# A minibinder on the sheet of a molybdopterin synthase sulfur carrier subunit

The starting design was a 94-residue minibinder that laid its first two helices across the strands and neighbouring loops of the target, the molybdopterin synthase sulfur carrier subunit from Neptunomonas. All structures and outcomes described here were computed from predicted complexes, and none was measured.

Target: MIQLVFFASVREQLGRSEYQVAHCGGITVDELLTLVAQELGENAANLFADANLLVAINQEMAARTDKVNDSDEVAVFPPVTGG

Starting binder: DIEEIKKVLKIAKKRIFKLLYELDKNGSDPKLFSAAIAILSAYSEFKKDGDIKKLSDALSNIENYIKTLPKDNEIAQELLDIIREILIVVRKYQ

Modelled complex:
């Protein structure tokens, strides 16, 4: 199982703080989010299409091209704005 | 040495993620949330490049940013404590 955790406005927009996906060996974070959007619907698909969305794997910031393994935790955060 | 810095950063990472969950439970504070993410990003960059000066500079900038925020926030104070604990170790080697 891969555990997703959604923070802040991501959690609010999805209406949930977590989601579990049966593991798929060797997929990227981006591929994982696509699978999740297929299960959660258009609101999730629109949210995950934002290129500025931030992700972490096992509490370390990551890129959407990074691979996810079984038992990993993937955190999804809204873009950090302003600057 | 870099191993001491990695050790303190591992401990800090866990504390910061706990604070992210606490921020999220109480309604987002976007500025504190952004600060916490910035610390985690500095950690990830340091793991890639081992650049102690860059880490120190990034953490000092984040510390200064948090200091501009309202002073009555317990999570802000915990983030400052975490940064200062890391900087104590980092400054031995820069």
């Amino acid at each position: 199982m891969i555990q997703l955790v959604f923070f802040a406005s991501v959690r609010e927009q999805l209406g949930r703080s977590e989601y579990q996906v049966a593991h798929c060996g060797g997929i990227t974070v981006d591929e994982l989010l696509t699978l999740v959007a297929q299960e959660l619907g258009e609101n999730a698909a629109n949210l995950f299409a934002d290129a500025n969305l931030l992700v972490a794997i096992n509490q370390e910031m990551a890129a959407r091209t990074d691979k996810v393994n079984d038992s990993d935790e993937v955190a999804v955060f809204p873009p950090v704005t302003g600057g | 040495d870099i191993e001491e810095i990695k050790k303190v950063l591992k401990i800090a990472k866990k504390r910061i993620f706990k604070l992210l969950y606490e921020l999220d439970k109480n309604g987002s504070d976007p500025k504190l949330f952004s600060a916490a993410i910035a610390i985690l990003s500095a950690y990830s960059e340091f793991k890639k490049d081992g650049d102690i000066k860059k880490l120190s500079d990034a953490l000092s900038n984040i510390e200064n940013y948090i200091k501009t925020l309202p002073k009555d926030n317990e999570i802000a104070q915990e983030l400052l404590d975490i940064i200062r604990e890391i900087l104590i170790v980092v400054r031995k080697y820069q």

On binder helix 1, Phe17, Leu20 and Tyr21 covered a patch around target Phe7 and Phe77, flanked by salt bridges from binder Lys13 to target Glu60 and from binder Asp24 to target Arg11. Helix 2 rested Phe33 on the same aromatic pair, Ile37 and Leu40 on target Met61, and Tyr43 and Lys47 on target Glu60. Each design was made from the best one so far, its parent, and compared with it. Mutations always refer to the binder.

## Helix 1 and the polar rim

Carrying p.Tyr21Ile + p.Lys47Glu, the binder was predicted to bind more weakly than the parent. Binder Tyr21 had packed on target Val5 and Phe7 and hydrogen-bonded to Glu73, whereas isoleucine, shorter and without a hydroxyl, reached only Phe7. Binder Lys47 had paired with target Glu60, but the like-charged glutamate found no steady partner. Either loss could have been responsible.

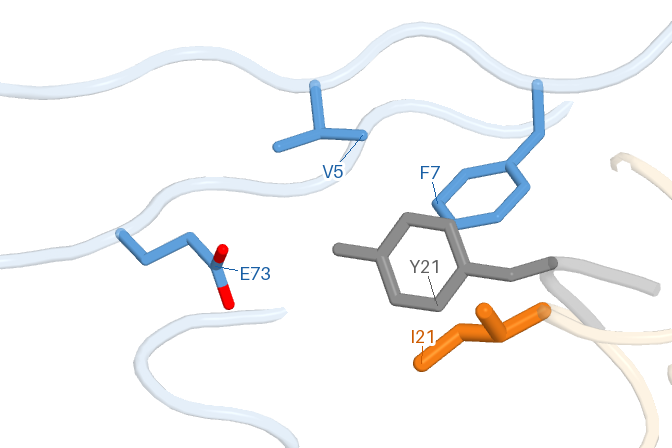
The p.Tyr21Ile site beside target Val5, Phe7 and Glu73, with the old side chain gray, the new one orange and target residues blue. Only one of the repeated predictions is pictured each time, with dashes for its possible hydrogen bonds; the text goes by what most predictions agree on, which may be fewer bonds.

In the p.Asp24Tyr + p.Ser34Tyr variant, the modelled hold on the target was far weaker, and the binder could not be placed reliably. Binder Asp24 had engaged target Arg11 and the backbone of Ala8, while binder Ser34 had sat against target Val80. Tyrosine removed the charge at one site and added bulk at both, and these effects could not be separated.

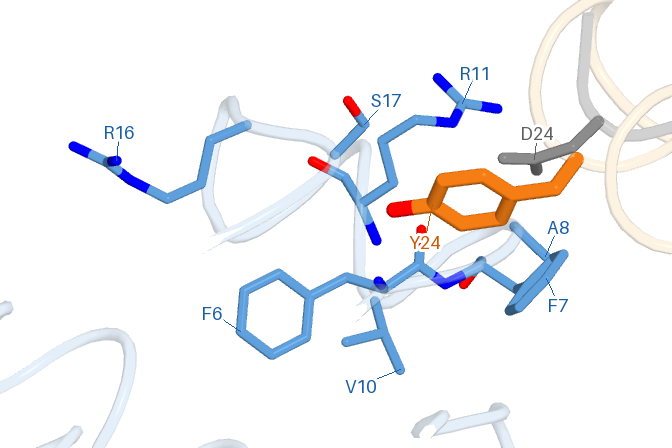
The p.Asp24Tyr site near target Phe7, Ala8 and Arg11, with the variant laid onto the parent's pose.

Our calculations indicated that p.Phe17Ile + p.Asp24Ser strongly disfavored complex formation. No dependable arrangement emerged. Binder Phe17 had spanned target Phe7, Gln59, Ala75 and Phe77, a spread that isoleucine might not cover, and serine could not form a salt bridge with target Arg11. Losing the position 24 charge was common to this design and the previous one, but was never tested alone.

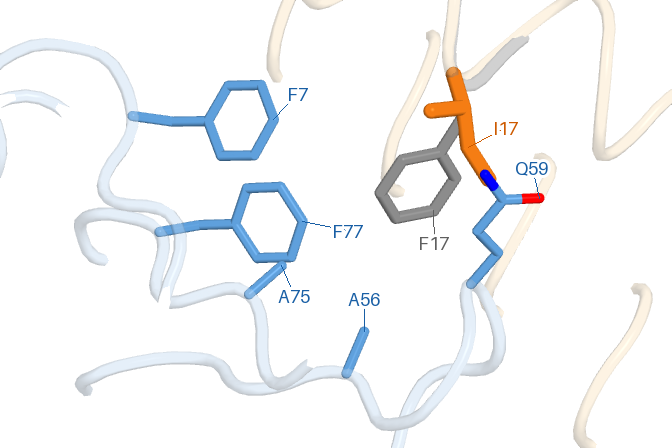
The p.Phe17Ile site among target Phe7, Gln59, Ala75 and Phe77, with the variant laid onto the parent's pose.

Our model suggested that p.Asp24Glu hindered recognition of the target. The glutamate kept the contact with target Phe7, the hydrogen bond to the Ala8 backbone and the Arg11 salt bridge, and it also packed against Arg11. However, the binder's main chain no longer hydrogen-bonded to that arginine. Charge alone seemed insufficient here, and the shorter aspartate probably set a better spacing.

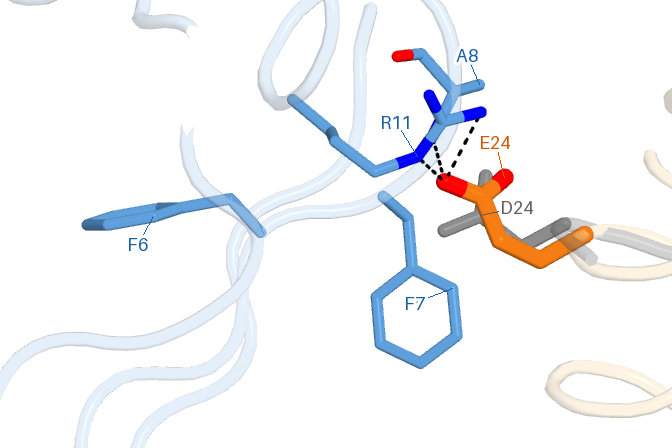
The p.Asp24Glu site with target Phe7, Ala8 and Arg11.

For p.Phe17Pro, the model returned greatly improved binding, and this design became the parent. The binder shifted on the target: where Phe17 had reached toward target Phe7 and Phe77, the compact proline nestled against Ala56, Gln59, Glu60 and Met61. Binder Lys13 now packed on target Met61 and made a backbone-to-backbone hydrogen bond with it, and binder Lys14 met target Glu60. Among the losses were the contact of binder Tyr21 with target Val5 and the bond from binder Asp24 to the target Ala8 backbone.

Proline is usually unwelcome within a helix because it has no amide hydrogen to give the carbonyl one turn earlier. Here that carbonyl belonged to binder Lys13, so proline may have freed it to bond to the target while also letting the helix approach more closely. Isoleucine would not have freed it.

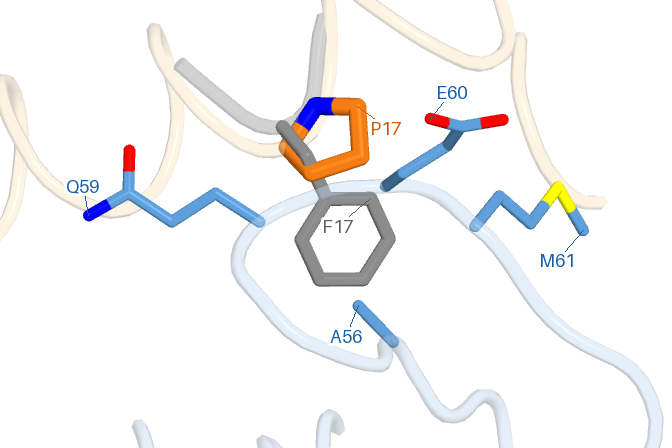
The p.Phe17Pro site against target Ala56, Gln59, Glu60 and Met61, with the earlier binder laid onto the new pose.

## The hydrophobic face from Phe7 to Val80

Against the target, p.Ile37His + p.Ser41Asn made for a much worse predicted binder, with no trustworthy placement. In the shifted parent, binder Ile37 lay on target Leu54, Phe77 and Val80, and binder Ser41 also touched Val80. A polar ring and a larger amide were plausibly poor matches for this greasy surface, though their separate costs remained unknown.

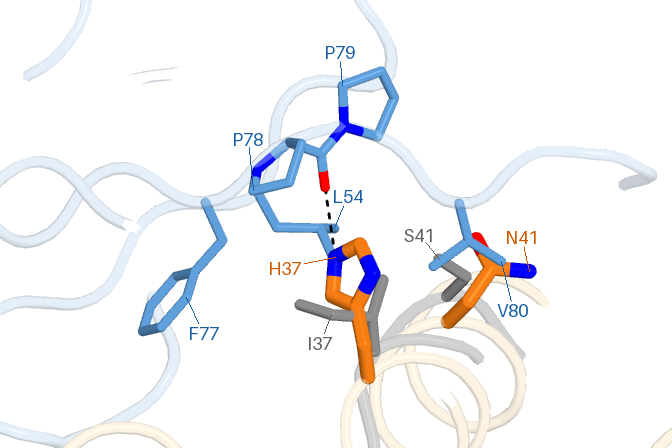
The p.Ile37His + p.Ser41Asn sites near target Leu54, Phe77 and Val80.

With p.Tyr21Ala, the binder probably bound far more weakly than the parent, and its position became uncertain. Binder Tyr21 had been lying across target Phe7, Gln59, Glu73 and Ala75, still hydrogen-bonded to Glu73. Alanine offered neither the ring nor the hydroxyl. This single mutation pointed to the tyrosine as an anchor, consistent with the earlier isoleucine design.

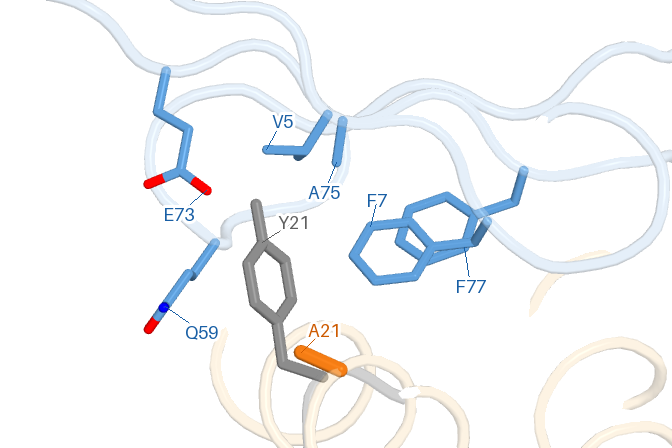
The p.Tyr21Ala site with target Phe7, Gln59, Glu73 and Ala75.

In the p.Tyr43Trp variant, the computed grip on the target was much weaker. Both the old and the new ring packed on target Met61, so the contacts did not explain the drop. The bulkier indole may simply have fitted less well.

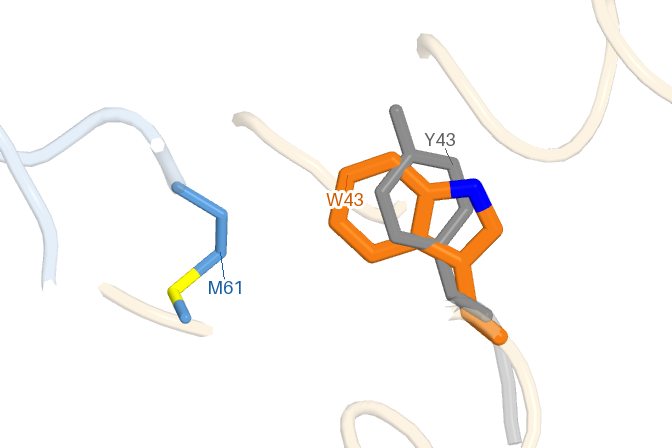
The p.Tyr43Trp site beside target Met61.

Complex formation was heavily disfavored in our calculations by p.Ile37Lys + p.Leu40Ala, which left no convincing binding mode. Lysine brought a charge to the position facing target Leu54, Phe77 and Val80, while alanine removed most of the side chain that had covered target Met61. Both mutations likely eroded the nonpolar face of binder helix 2.

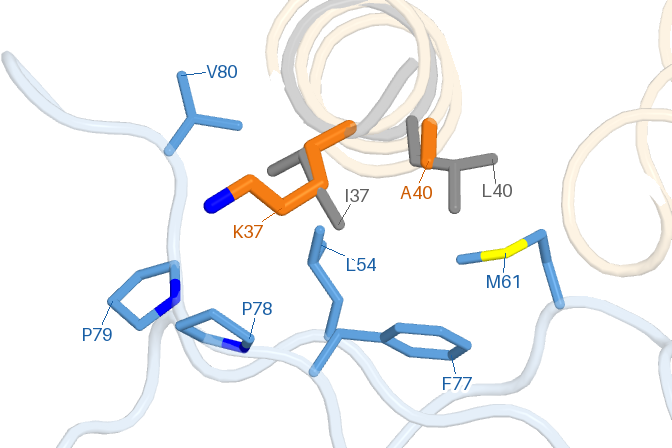
The p.Ile37Lys + p.Leu40Ala sites over target Leu54, Met61, Phe77 and Val80.

The model suggested that p.Ile37Val + p.Ser41Glu severely hindered recognition. Binder Val37 kept target Val80 but fell short of Leu54 and Phe77. Binder Glu41 gained contacts, packing on target Leu54, Pro79 and Val80 and hydrogen-bonding to the Val80 backbone. Meanwhile, binder Lys13 lost its salt bridge to target Glu60 and its backbone bond to Met61. Either thinner packing or a carboxylate among nonpolar groups could have unsettled the fit.

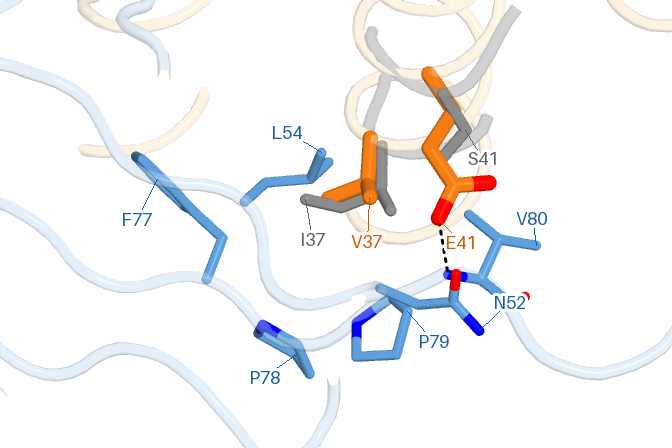
The p.Ile37Val + p.Ser41Glu sites with target Leu54, Phe77, Pro79 and Val80.

The prediction for p.Leu20Lys was sharply impaired binding. Binder Leu20 had rested on target Phe77, and with lysine there the complex had no well-defined geometry. Burying a charge in the middle of this hydrophobic face was probably too costly.

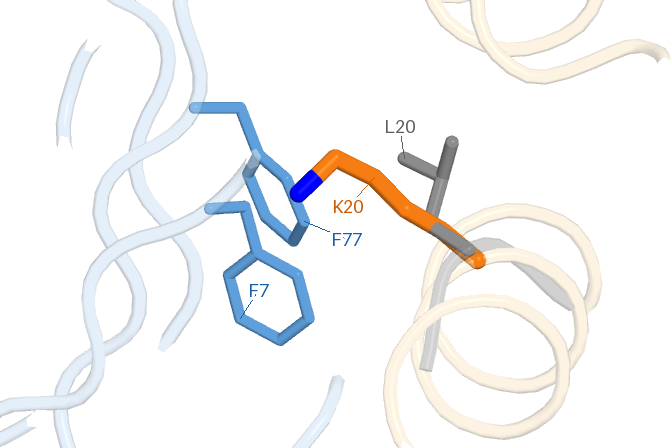
The p.Leu20Lys site near target Phe7 and Phe77, with the variant laid onto the parent's pose.

Against the target, p.Leu20Ala made for a far poorer binder in the model. Alanine still touched target Phe77, but a methyl group presumably filled much less of the space than leucine had. Together, the two designs suggested that binder position 20 needed both nonpolar character and volume.

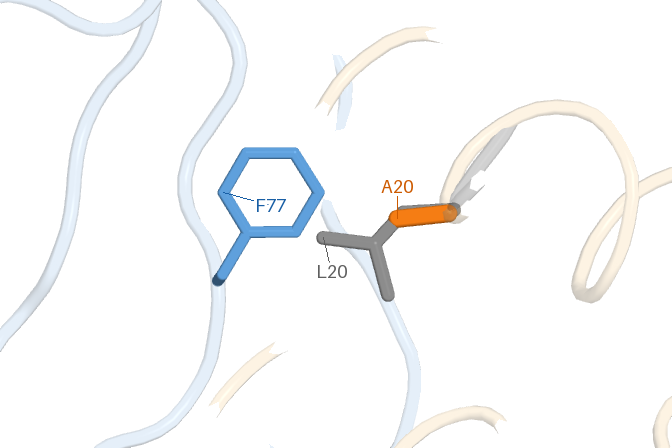
The p.Leu20Ala site against target Phe77.

Carrying p.Lys13Ser + p.Tyr21Val, the binder was expected to bind much more weakly than the parent and could not be positioned with confidence. Serine could not reproduce the salt bridge from binder Lys13 to target Glu60, and valine lacked the tyrosine's reach toward target Glu73. Given the alanine result, losing binder Tyr21 might have been enough, so little could be concluded about Lys13.

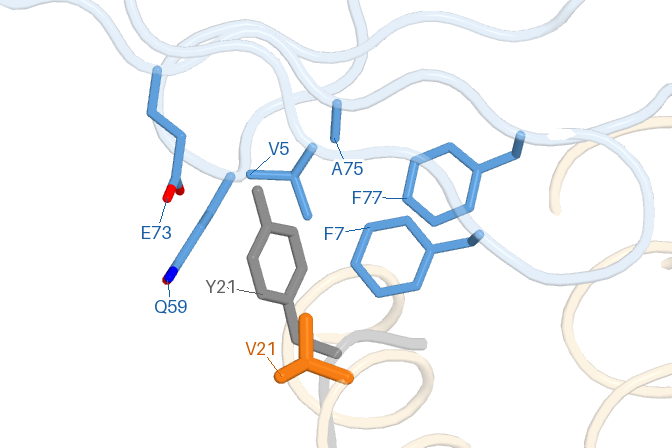
The p.Tyr21Val site with target Phe7, Gln59, Glu73 and Ala75.

## Helix 2, the target's tail and Met61

In the p.Arg15Lys + p.Ser34Glu variant, the predicted hold was stronger, and both mutations passed into the new parent. Binder position 15 had no steady target contact with either side chain. Binder Ser34 had none in the shifted pose, while the longer glutamate just grazed target Thr81. That polar contact may have helped, but it was a thin explanation, and neither mutation was tested alone.

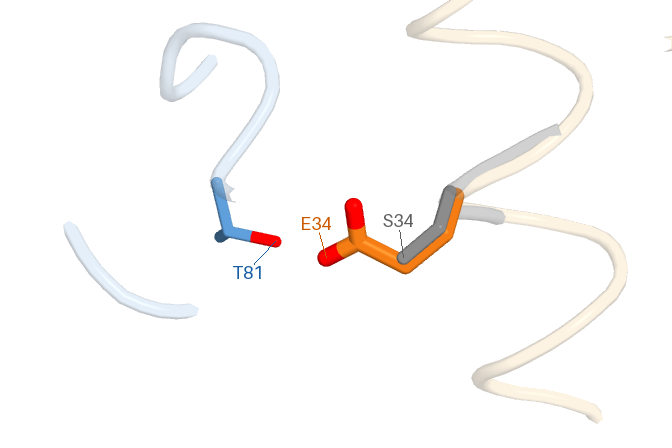
The p.Ser34Glu site near target Thr81.

Our calculations indicated that p.Phe33Leu + p.Tyr43Asn strongly disfavored the complex, which no longer had a credible arrangement. Binder Phe33 had packed on target Phe7 and Ala8, and binder Tyr43 on target Met61. Removing an aromatic ring from each end of the helix 2 contact probably cost too much packing, although the blame could not be divided.

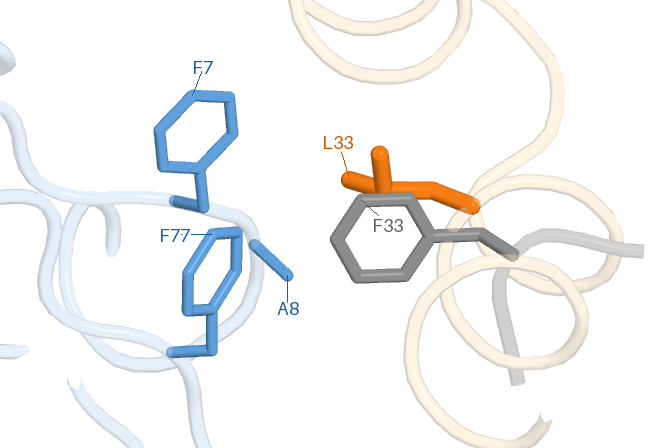
The p.Phe33Leu site with target Phe7, Ala8 and Phe77.

Our model suggested that p.Leu40Phe enhanced recognition, and it was kept. Binder Leu40 had touched only target Met61, whereas phenylalanine also reached Leu54 and Phe77, apparently filling the hydrophobic space between them. Binder Ile16 gained a contact with target Met61, and binder Phe33 one with target Pro78. Binder Ser41 left target Val80, and the salt bridge from binder Lys13 to target Glu60 disappeared, suggesting that this ion pair was dispensable here.

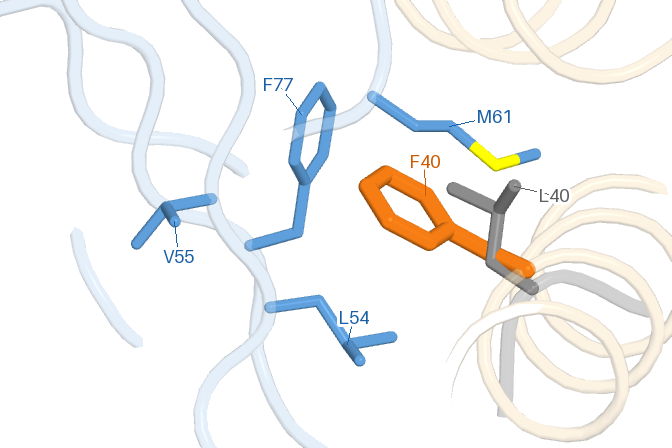
The p.Leu40Phe site among target Leu54, Met61 and Phe77.

## The assembled interface

The best design overall carried p.Arg15Lys + p.Phe17Pro + p.Ser34Glu + p.Leu40Phe. It was predicted to bind far better than the starting design, with a confidently modelled interface in which binder Glu34 now hydrogen-bonded to target Thr81.

Final binder: DIEEIKKVLKIAKKKIPKLLYELDKNGSDPKLFEAAIAIFSAYSEFKKDGDIKKLSDALSNIENYIKTLPKDNEIAQELLDIIREILIVVRKYQ

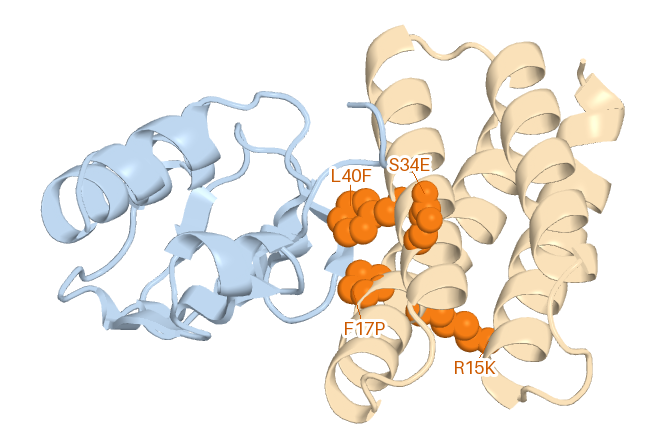
The whole final complex, with the target pale blue, the binder pale orange and side chains that differ from the start shown as orange spheres.

The predictions favored a well-filled hydrophobic centre over target Leu54, Met61 and Phe77, supplied by binder Leu20 and Phe40 and, on evidence from paired mutations only, Ile37. They favored proline at binder position 17, close against target Gln59 to Met61, with the Lys13 backbone bonded to the target's. Binder position 21 was best served by tyrosine, spanning target Phe7 to Glu73, and position 24 by a short acid facing target Arg11. At the edges, the preferred design retained binder Phe33 and Tyr43 and placed Glu34 by target Thr81, though the individual roles of Phe33 and Glu34 remained unresolved.

The predictions argued against charged or polar groups in the centre, against shrinking binder positions 20 or 21, and against lengthening Asp24 or enlarging Tyr43. Added bulk was favored at binder position 40, where it reached more of the target's nonpolar surface.